User: A proline in a loop of the archease from Chloroflexota lies amid the side chains of a designed nanobody. How does the interface form around it?

Target: MCVPGMKKAFEIIDHTADVGIIAYGADVEELFSNVALALSSLITEPESIEEKLRLGLEVRSKGRDNLLVEWLNELIYLFDVKHILFNRFDINSLTLNRLKADCYGEEFSPLKHKINAGVKAATYHMLKLDRNGNGYRAQVIFDV

Starting nanobody: EVQLVESGGGLVQAGGSLRLSCVASGIGSLSLYMAWYRQPPGNERDWVATIYRGSTKYADSVKGRFTVSRDNAKNTLYLQMNSLEPEDTATYYCWDNQREIWGQGTLVTVSS

The two are predicted to dock like this:
């Protein structure tokens, strides 16, 4: 999502029959938040989501790449199974093996929220998380 | 262009069952997110059930009695309604979320 006058948080990329994102952050916490916001923008219009609920999440994995993928797959799971949409992600703690976040949003409502894409999973295909100058960049390809 | 056509409504006695169908016509398939709504006489349209892929949710008033399902090969959404009550009397509509279109509706009347 990009707002005029602000630095770019992410961009959507096409890759064959799948879709991907490149997200940016000044630090790793901001990067993980922006990747999650990019996922929300693939699924629906984040502006249609009201912050009616807060859900605390903890995700554990081995290494930052794995943690990024598991973070996104937990959010996909919550939409697929619990029908919850999020538009804001406060990363409270992020280590190499653990992420704690507060996620804000609401339950999906068929007349309120338009679903733009069915995202099945975040994948390891062409996954890239590295430094980009003084900040961080991540590329994630989603199975859709 | 795509149109949604509901069918399977009719008159049924309380305690009975009906299966409603919603078929998409034209090119393309049903959207990933489909829903059933109903409009009781003289009232607003109420949410009944939602299906996303295989995941379903139901209004409290119909849980355990109604089942939503889909057959992608037939491009058809179903609503199985069991243990029908007079308060289930309504015109039932399917909603295709991604296309933002309604069907024309099918009337269900449940007599006591």
């Amino acid at each position: 999502m990009c707002v005029p006058g602000m630095k770019k948080a992410f961009e959507i990329i096409d890759h064959t029959a799948d879709v991907g994102i490149i997200a940016y952050g000044a630090d790793v916490e901001e990067l993980f938040s922006n990747v999650a916001l990019a996922l929300s923008s693939l699924i629906t219009e984040p502006e249609s989501i009201e912050e009616k609920l807060r859900l605390g999440l903890e995700v554990r994995s081995k290494g930052r790449d794995n943690l990024l993928v598991e973070w996104l797959n937990e959010l996909i799971y919550l939409f697929d199974v619990k029908h919850i949409l999020f538009n804001r992600f406060d990363i409270n703690s992020l280590t190499l093996n653990r992420l704690k976040a507060d996620c804000y949003g609401e339950e999906f409502s068929p007349l309120k929220h338009k679903i733009n894409a069915g995202v099945k999973a975040a994948t390891y295909h062409m996954l890239k998380l590295d430094r980009n100058g003084n900040g961080y960049r991540a590329q994630v390809i989603f199975d859709v | 262009e795509v149109q949604l056509v509901e069918s399977g409504g009719g008159l049924v006695q309380a305690g009975g069952s009906l299966r409603l169908s919603c078929v998409a016509s034209g090119i393309g398939s049903l959207s990933l997110y489909m829903a059933w709504y109903r409009q009781p006489p003289g009232n607003e349209r109420d949410w009944v059930a939602t299906i996303y892929r295989g995941s379903t949710k139901y209004a409290d008033s119909v849980k355990g009695r109604f089942t939503v399902s889909r057959d992608n090969a037939k491009n058809t959404l179903y609503l199985q309604m069991n243990s029908l009550e007079p308060e289930d009397t309504a015109t039932y509509y399917c909603w295709d979320n991604q296309r933002e279109i309604w069907g024309q509706g099918t009337l269900v009347t449940v007599s006591s």

Advisor: That is target P110, numbering each chain sequentially rather than by an antibody scheme. Every structure and outcome here is a computed prediction, with nothing measured. Binder A35, T50 and W95 rest against the proline, while binder Y37, W95 and W102 meet target L111. CDR3 hydrogen-bonds to that loop's backbone, and CDR1 and CDR2 reach target F79, D80 and H83. Each mutant carries swaps in the nanobody and is compared with the reference, the best design so far.

User: Take G to R at position 54, in CDR2, where the glycine has no lasting target contact. Is this mutant predicted to bind more strongly or more weakly than the reference?

Advisor: Neither, it is predicted about on par. The arginine finds no steady partner either, which probably explains it. The starting design remains the reference.

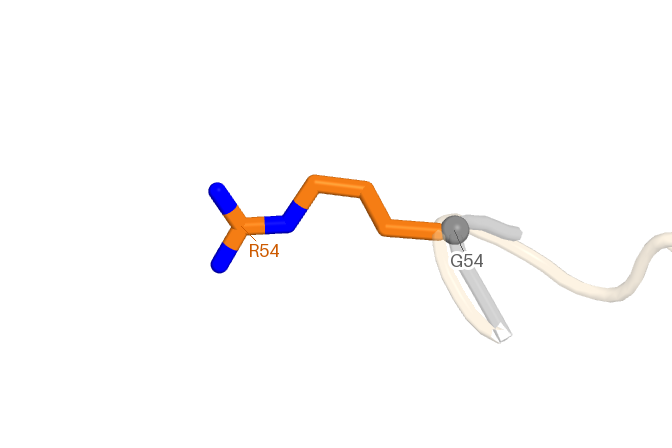
G to R at position 54, with the old side chain gray and the new one orange; target residues, otherwise blue, are too distant to appear. Dashes in these pictures mark polar contacts in a single prediction; some don't hold up in repeat predictions, and the text doesn't count them.

User: Evaluate the predicted effect on affinity of L to I at position 32 with S to A at position 55. L32, in CDR1, grazes target G118. S55, in CDR2, rests on target H83 and hydrogen-bonds to it and to the backbone of target D80.

Advisor: Predicted affinity decreases, and no reliable pose emerges. Losing the serine hydroxyl is a plausible cause, but this pair alone cannot separate the swaps. Neither is kept.

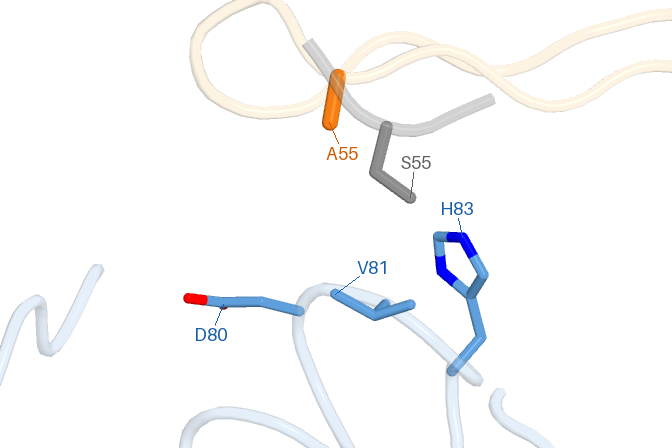
S to A at position 55, beside target D80, V81 and H83.

User: Does S to A at position 55 alone, facing those same partners, leave predicted binding unchanged?

Advisor: No, predicted binding goes down sharply, again without a dependable pose. Alanine has no side-chain hydrogen bond to offer, so the serine probably anchors CDR2 beside target D80. The swap is dropped.

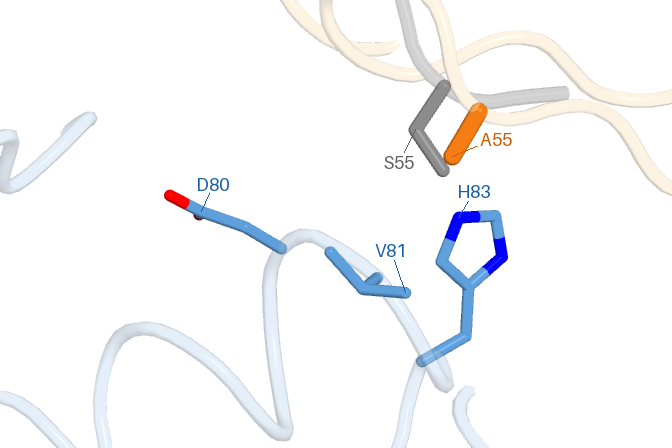
S to A at position 55 on its own, with target D80, V81 and H83.

User: Binder Y33, in CDR1, lies against target F79, F108 and I115. Is Y to R at position 33 harmful or helpful to the modelled complex?

Advisor: Very harmful in the prediction, which leaves the nanobody's placement uncertain. Those hydrophobic partners probably suit an aromatic ring much better than a flexible, charged chain. Y33 stays.

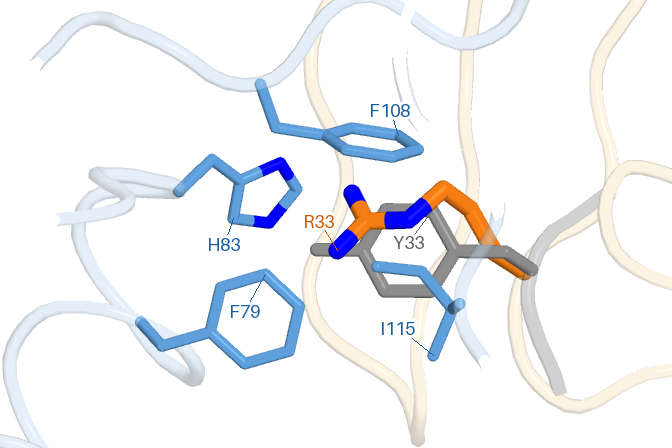
Y to R at position 33, overlaid on the reference pose, with target F79, H83, F108 and I115.

User: Binder R53, in CDR2, hydrogen-bonds to the backbone of target G118. Does R to D at position 53 make a stronger or weaker predicted binder?

Advisor: Stronger, as modelled, and this mutant becomes the reference. D53 only brushes target K120. Binder Y52 gains contact with target H83 and F108 while leaving D80, and binder E100 forms a salt bridge with target K114. Binder Y33 loses target F108, and binder S55 loses its hydrogen bond to target H83. A negative charge near the target's K120 may help, though so may these rearrangements.

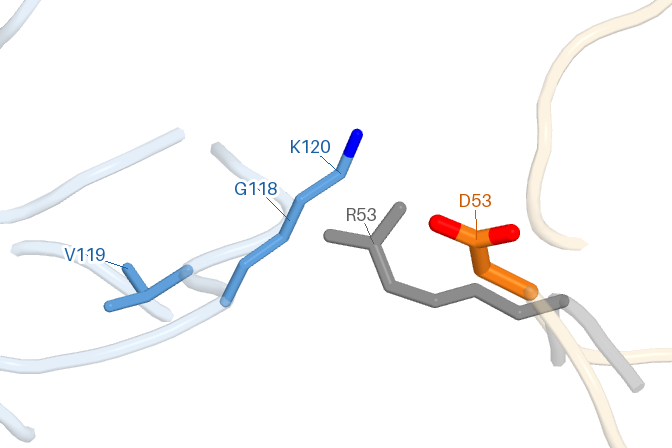
R to D at position 53, near target G118, V119 and K120.

User: Evaluate T to R at position 50, where the CDR2 threonine sits against target P110.

Advisor: Computed affinity decreases greatly, so T50 stays. There is no trustworthy pose to inspect, but arginine is probably too long for the space beside the proline.

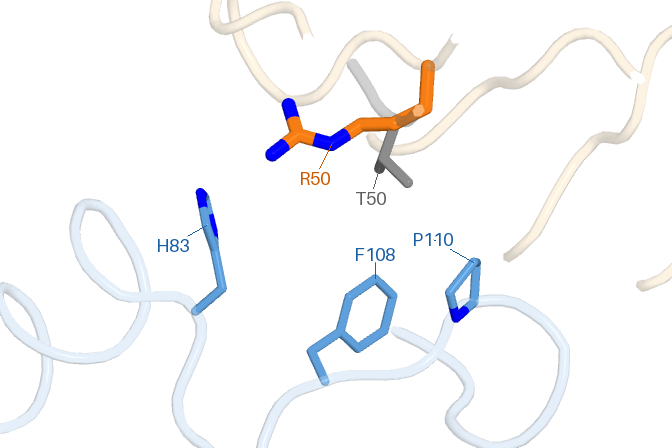
T to R at position 50, with target H83, F108 and P110.

User: Binder Y33 now touches target F79 and I115, and binder Y52, in CDR2, touches target H83 and F108. Does Y to D at position 33 with Y to L at position 52 leave predicted binding unchanged?

Advisor: No, predicted binding falls steeply, with no well-defined complex. Removing both rings probably strips away much of the packing on this aromatic patch, though each swap's share is unknown. Both are discarded.

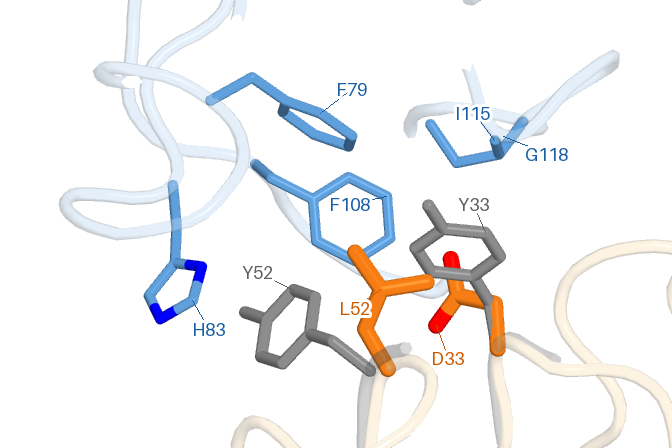
Y to D at position 33 and Y to L at position 52, overlaid on the reference pose, with target F79, H83, F108, I115 and G118.

User: Is Y to K at position 33, replacing the ring against target F79 and I115, harmful or helpful?

Advisor: Harmful, by prediction. The nanobody adopts a different pose, in which K33 forms salt bridges with target D27 and E29. As with arginine, the charge seems ill-suited to the hydrophobic patch, and the new pairings apparently do not compensate. The reference stands.

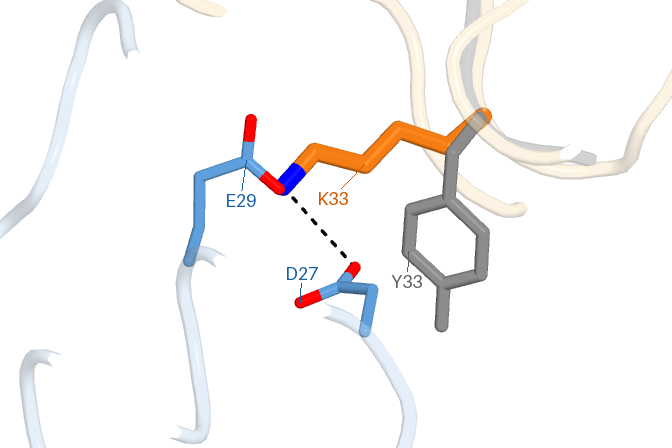
Y to K at position 33, with the old binder overlaid on the new pose near target D27 and E29.

User: Binder D53 just grazes target K120. Is the mutant with D to F at position 53 expected to bind more strongly or more weakly?

Advisor: It is expected to bind much more weakly, and its pose is unresolved. Losing so light a contact does not explain that. Perhaps a bulky nonpolar ring fits poorly at this polar edge. The swap is not kept.

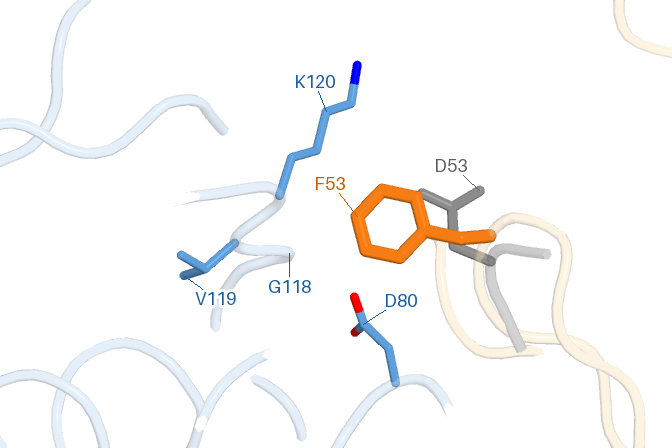
D to F at position 53, with target D80, G118, V119 and K120.

User: Binder N97, in CDR3, hydrogen-bonds to the backbone of target P110, H113 and I115. Evaluate N to M at position 97.

Advisor: Predicted affinity decreases greatly, and the nanobody cannot be placed reliably. An amide both donates and accepts hydrogen bonds, and methionine probably cannot replace that hold on the loop. N97 stays.

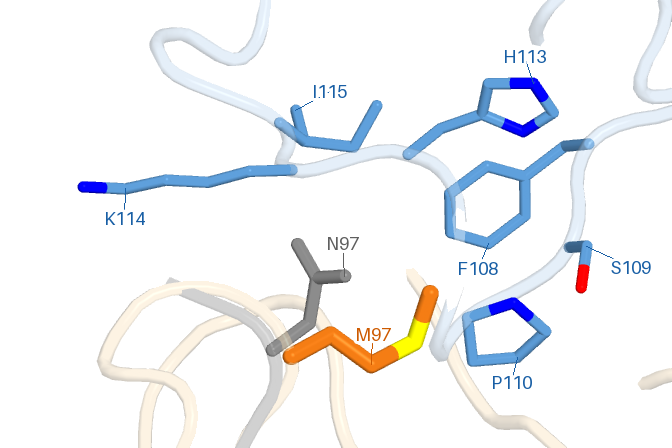
N to M at position 97, overlaid on the reference pose, with target residues including P110, H113 and I115.

User: Does N to W at position 97, against that same backbone, leave computed binding unchanged?

Advisor: No, computed binding drops a long way, with no settled pose. Tryptophan has a hydrogen-bond donor, but on a large, rigid ring. Both replacements suggest that the loop needs a compact polar partner, and the asparagine is retained.

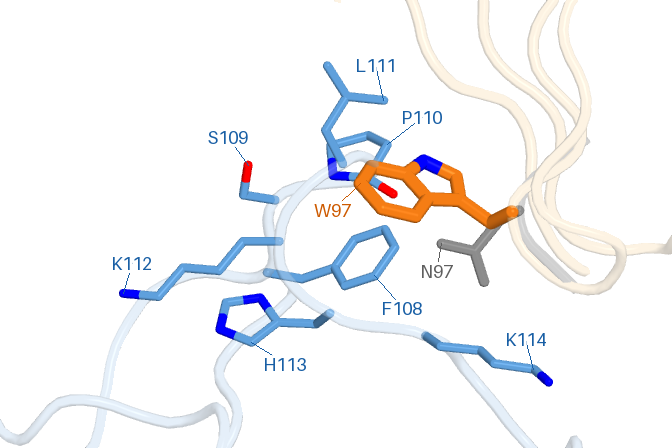
N to W at position 97, overlaid on the reference pose, with the target loop from F108 to K114.

User: Binder E100, in CDR3, lies along target K114 and forms a salt bridge with it. Is E to I at position 100 harmful or helpful?

Advisor: It is predicted to be very harmful, leaving no credible pose. A branched hydrocarbon is probably a poor neighbor for the lysine's charged tip. E100 stays.

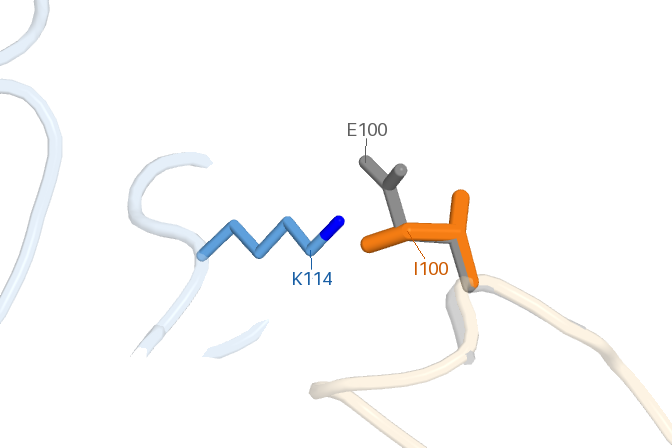
E to I at position 100, overlaid on the reference pose, with target K114.

User: Binder Y52 rests on target H83 and F108. Does Y to F at position 52 give a stronger or weaker predicted binder?

Advisor: A stronger one in the prediction, so F52 joins D53 in the reference. The ring keeps both partners and adds target F79. Binder Y33 reaches target G118, and binder S55 regains its hydrogen bond to target H83. Shedding the hydroxyl may let the ring settle better among the aromatic residues. Binder E100 loses its salt bridge, so that bond alone may not explain the isoleucine result.

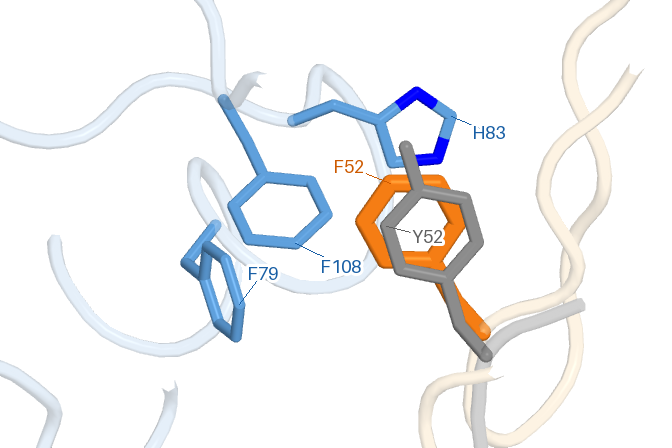
Y to F at position 52, with target F79, H83 and F108.

User: Evaluate D to R at position 53 together with G to R at position 54. Binder D53 lightly touches target K120, and binder G54 has no steady partner.

Advisor: Modelled affinity increases, and both swaps enter the reference. R53 again hydrogen-bonds to the backbone of target G118, and it lies against target K120 despite their like charges. R54 makes no lasting contact. Binder T50 gains target H83 and F108, and binder F52 gains target D80. Charge pairing alone therefore cannot explain position 53. CDR2 may be better seated overall, but neither swap is isolated in this background.

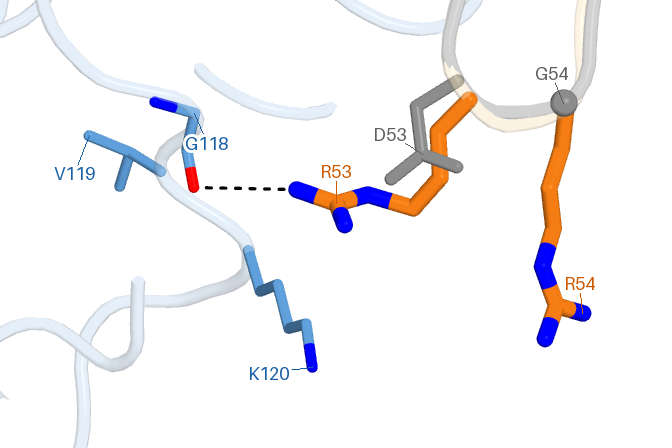
D to R at position 53 and G to R at position 54, with target G118, V119 and K120.

User: Binder Y33 contacts target F79, I115 and G118, while binder F52 contacts target F79, D80, H83 and F108. Does Y to H at position 33 with F to G at position 52 leave predicted binding unchanged?

Advisor: No, predicted binding goes far down, and the pose is uncertain. Histidine is smaller and more polar than tyrosine, and glycine has no side chain, so the aromatic patch probably loses its cover. The two effects cannot be separated, and neither swap is kept.

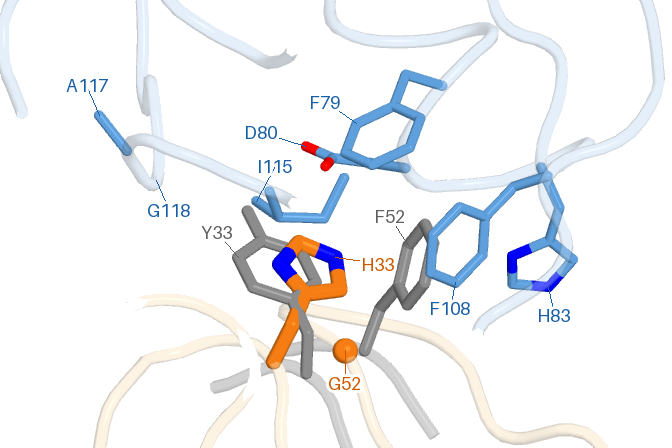
Y to H at position 33 and F to G at position 52, with target residues including F79, H83, F108 and I115.

User: Binder K57, in CDR2, leans on target H83 and forms a salt bridge with target E107. Is K to L at position 57 harmful or helpful?

Advisor: Very harmful, as computed. Leucine still touches target H83, but the salt bridge is gone. Binder L32 gains target G118 and K120, and binder Y33 hydrogen-bonds to target D80. However, binder A35 and Y37 lose target P110, and Y37 also loses target L111. The charge pair may help hold the nanobody against that loop. K57 stays.

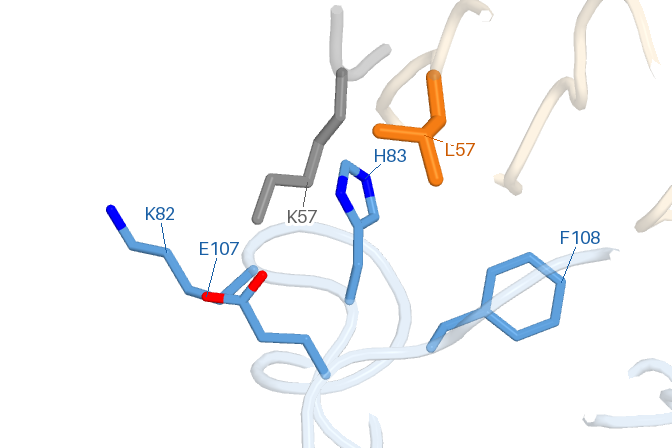
K to L at position 57, with target K82, H83, E107 and F108.

User: Which design comes out best overall?

Advisor: The one with Y to F at position 52 and G to R at position 54, with position 53 back at its original arginine. It is predicted to bind far better than the start, through a confidently modelled interface.

Final nanobody: EVQLVESGGGLVQAGGSLRLSCVASGIGSLSLYMAWYRQPPGNERDWVATIFRRSTKYADSVKGRFTVSRDNAKNTLYLQMNSLEPEDTATYYCWDNQREIWGQGTLVTVSS

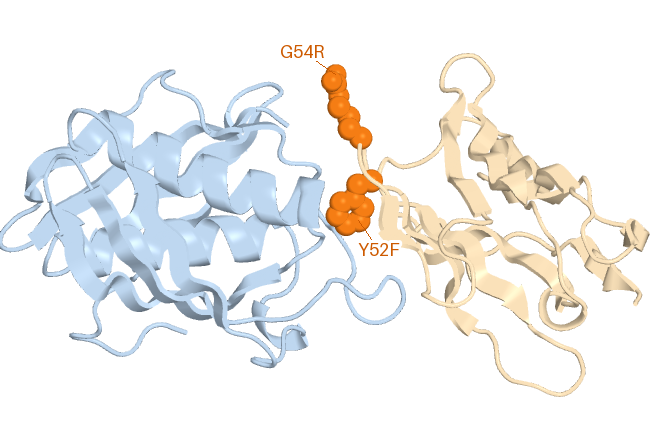
The whole final complex, with the target pale blue, the binder pale orange and the changed side chains, F52 and R54, as orange spheres.

User: What does this target want from a binder?

Advisor: The predictions favor aromatic rings at binder positions 33 and 52, covering target F79, H83, F108 and I115, with phenylalanine preferred to tyrosine at 52. They favor compact hydrogen-bonding side chains, binder S55 and N97, against the target backbone, and complementary charges, with binder K57 facing target E107 and binder E100 beside target K114. Binder T50 suits the space by target P110, while binder A35, Y37, W47, W95 and W102 surround that proline and its neighbor L111, although no swap tests them.

At binder position 53, arginine or aspartate can serve depending on the neighbors, and the best prediction combines F52, R53 and R54. The predictions argue against charge at binder position 33, a long charged chain at 50, phenylalanine at 53, removing both aromatic rings, and nonpolar replacements at 55, 57, 97 or 100.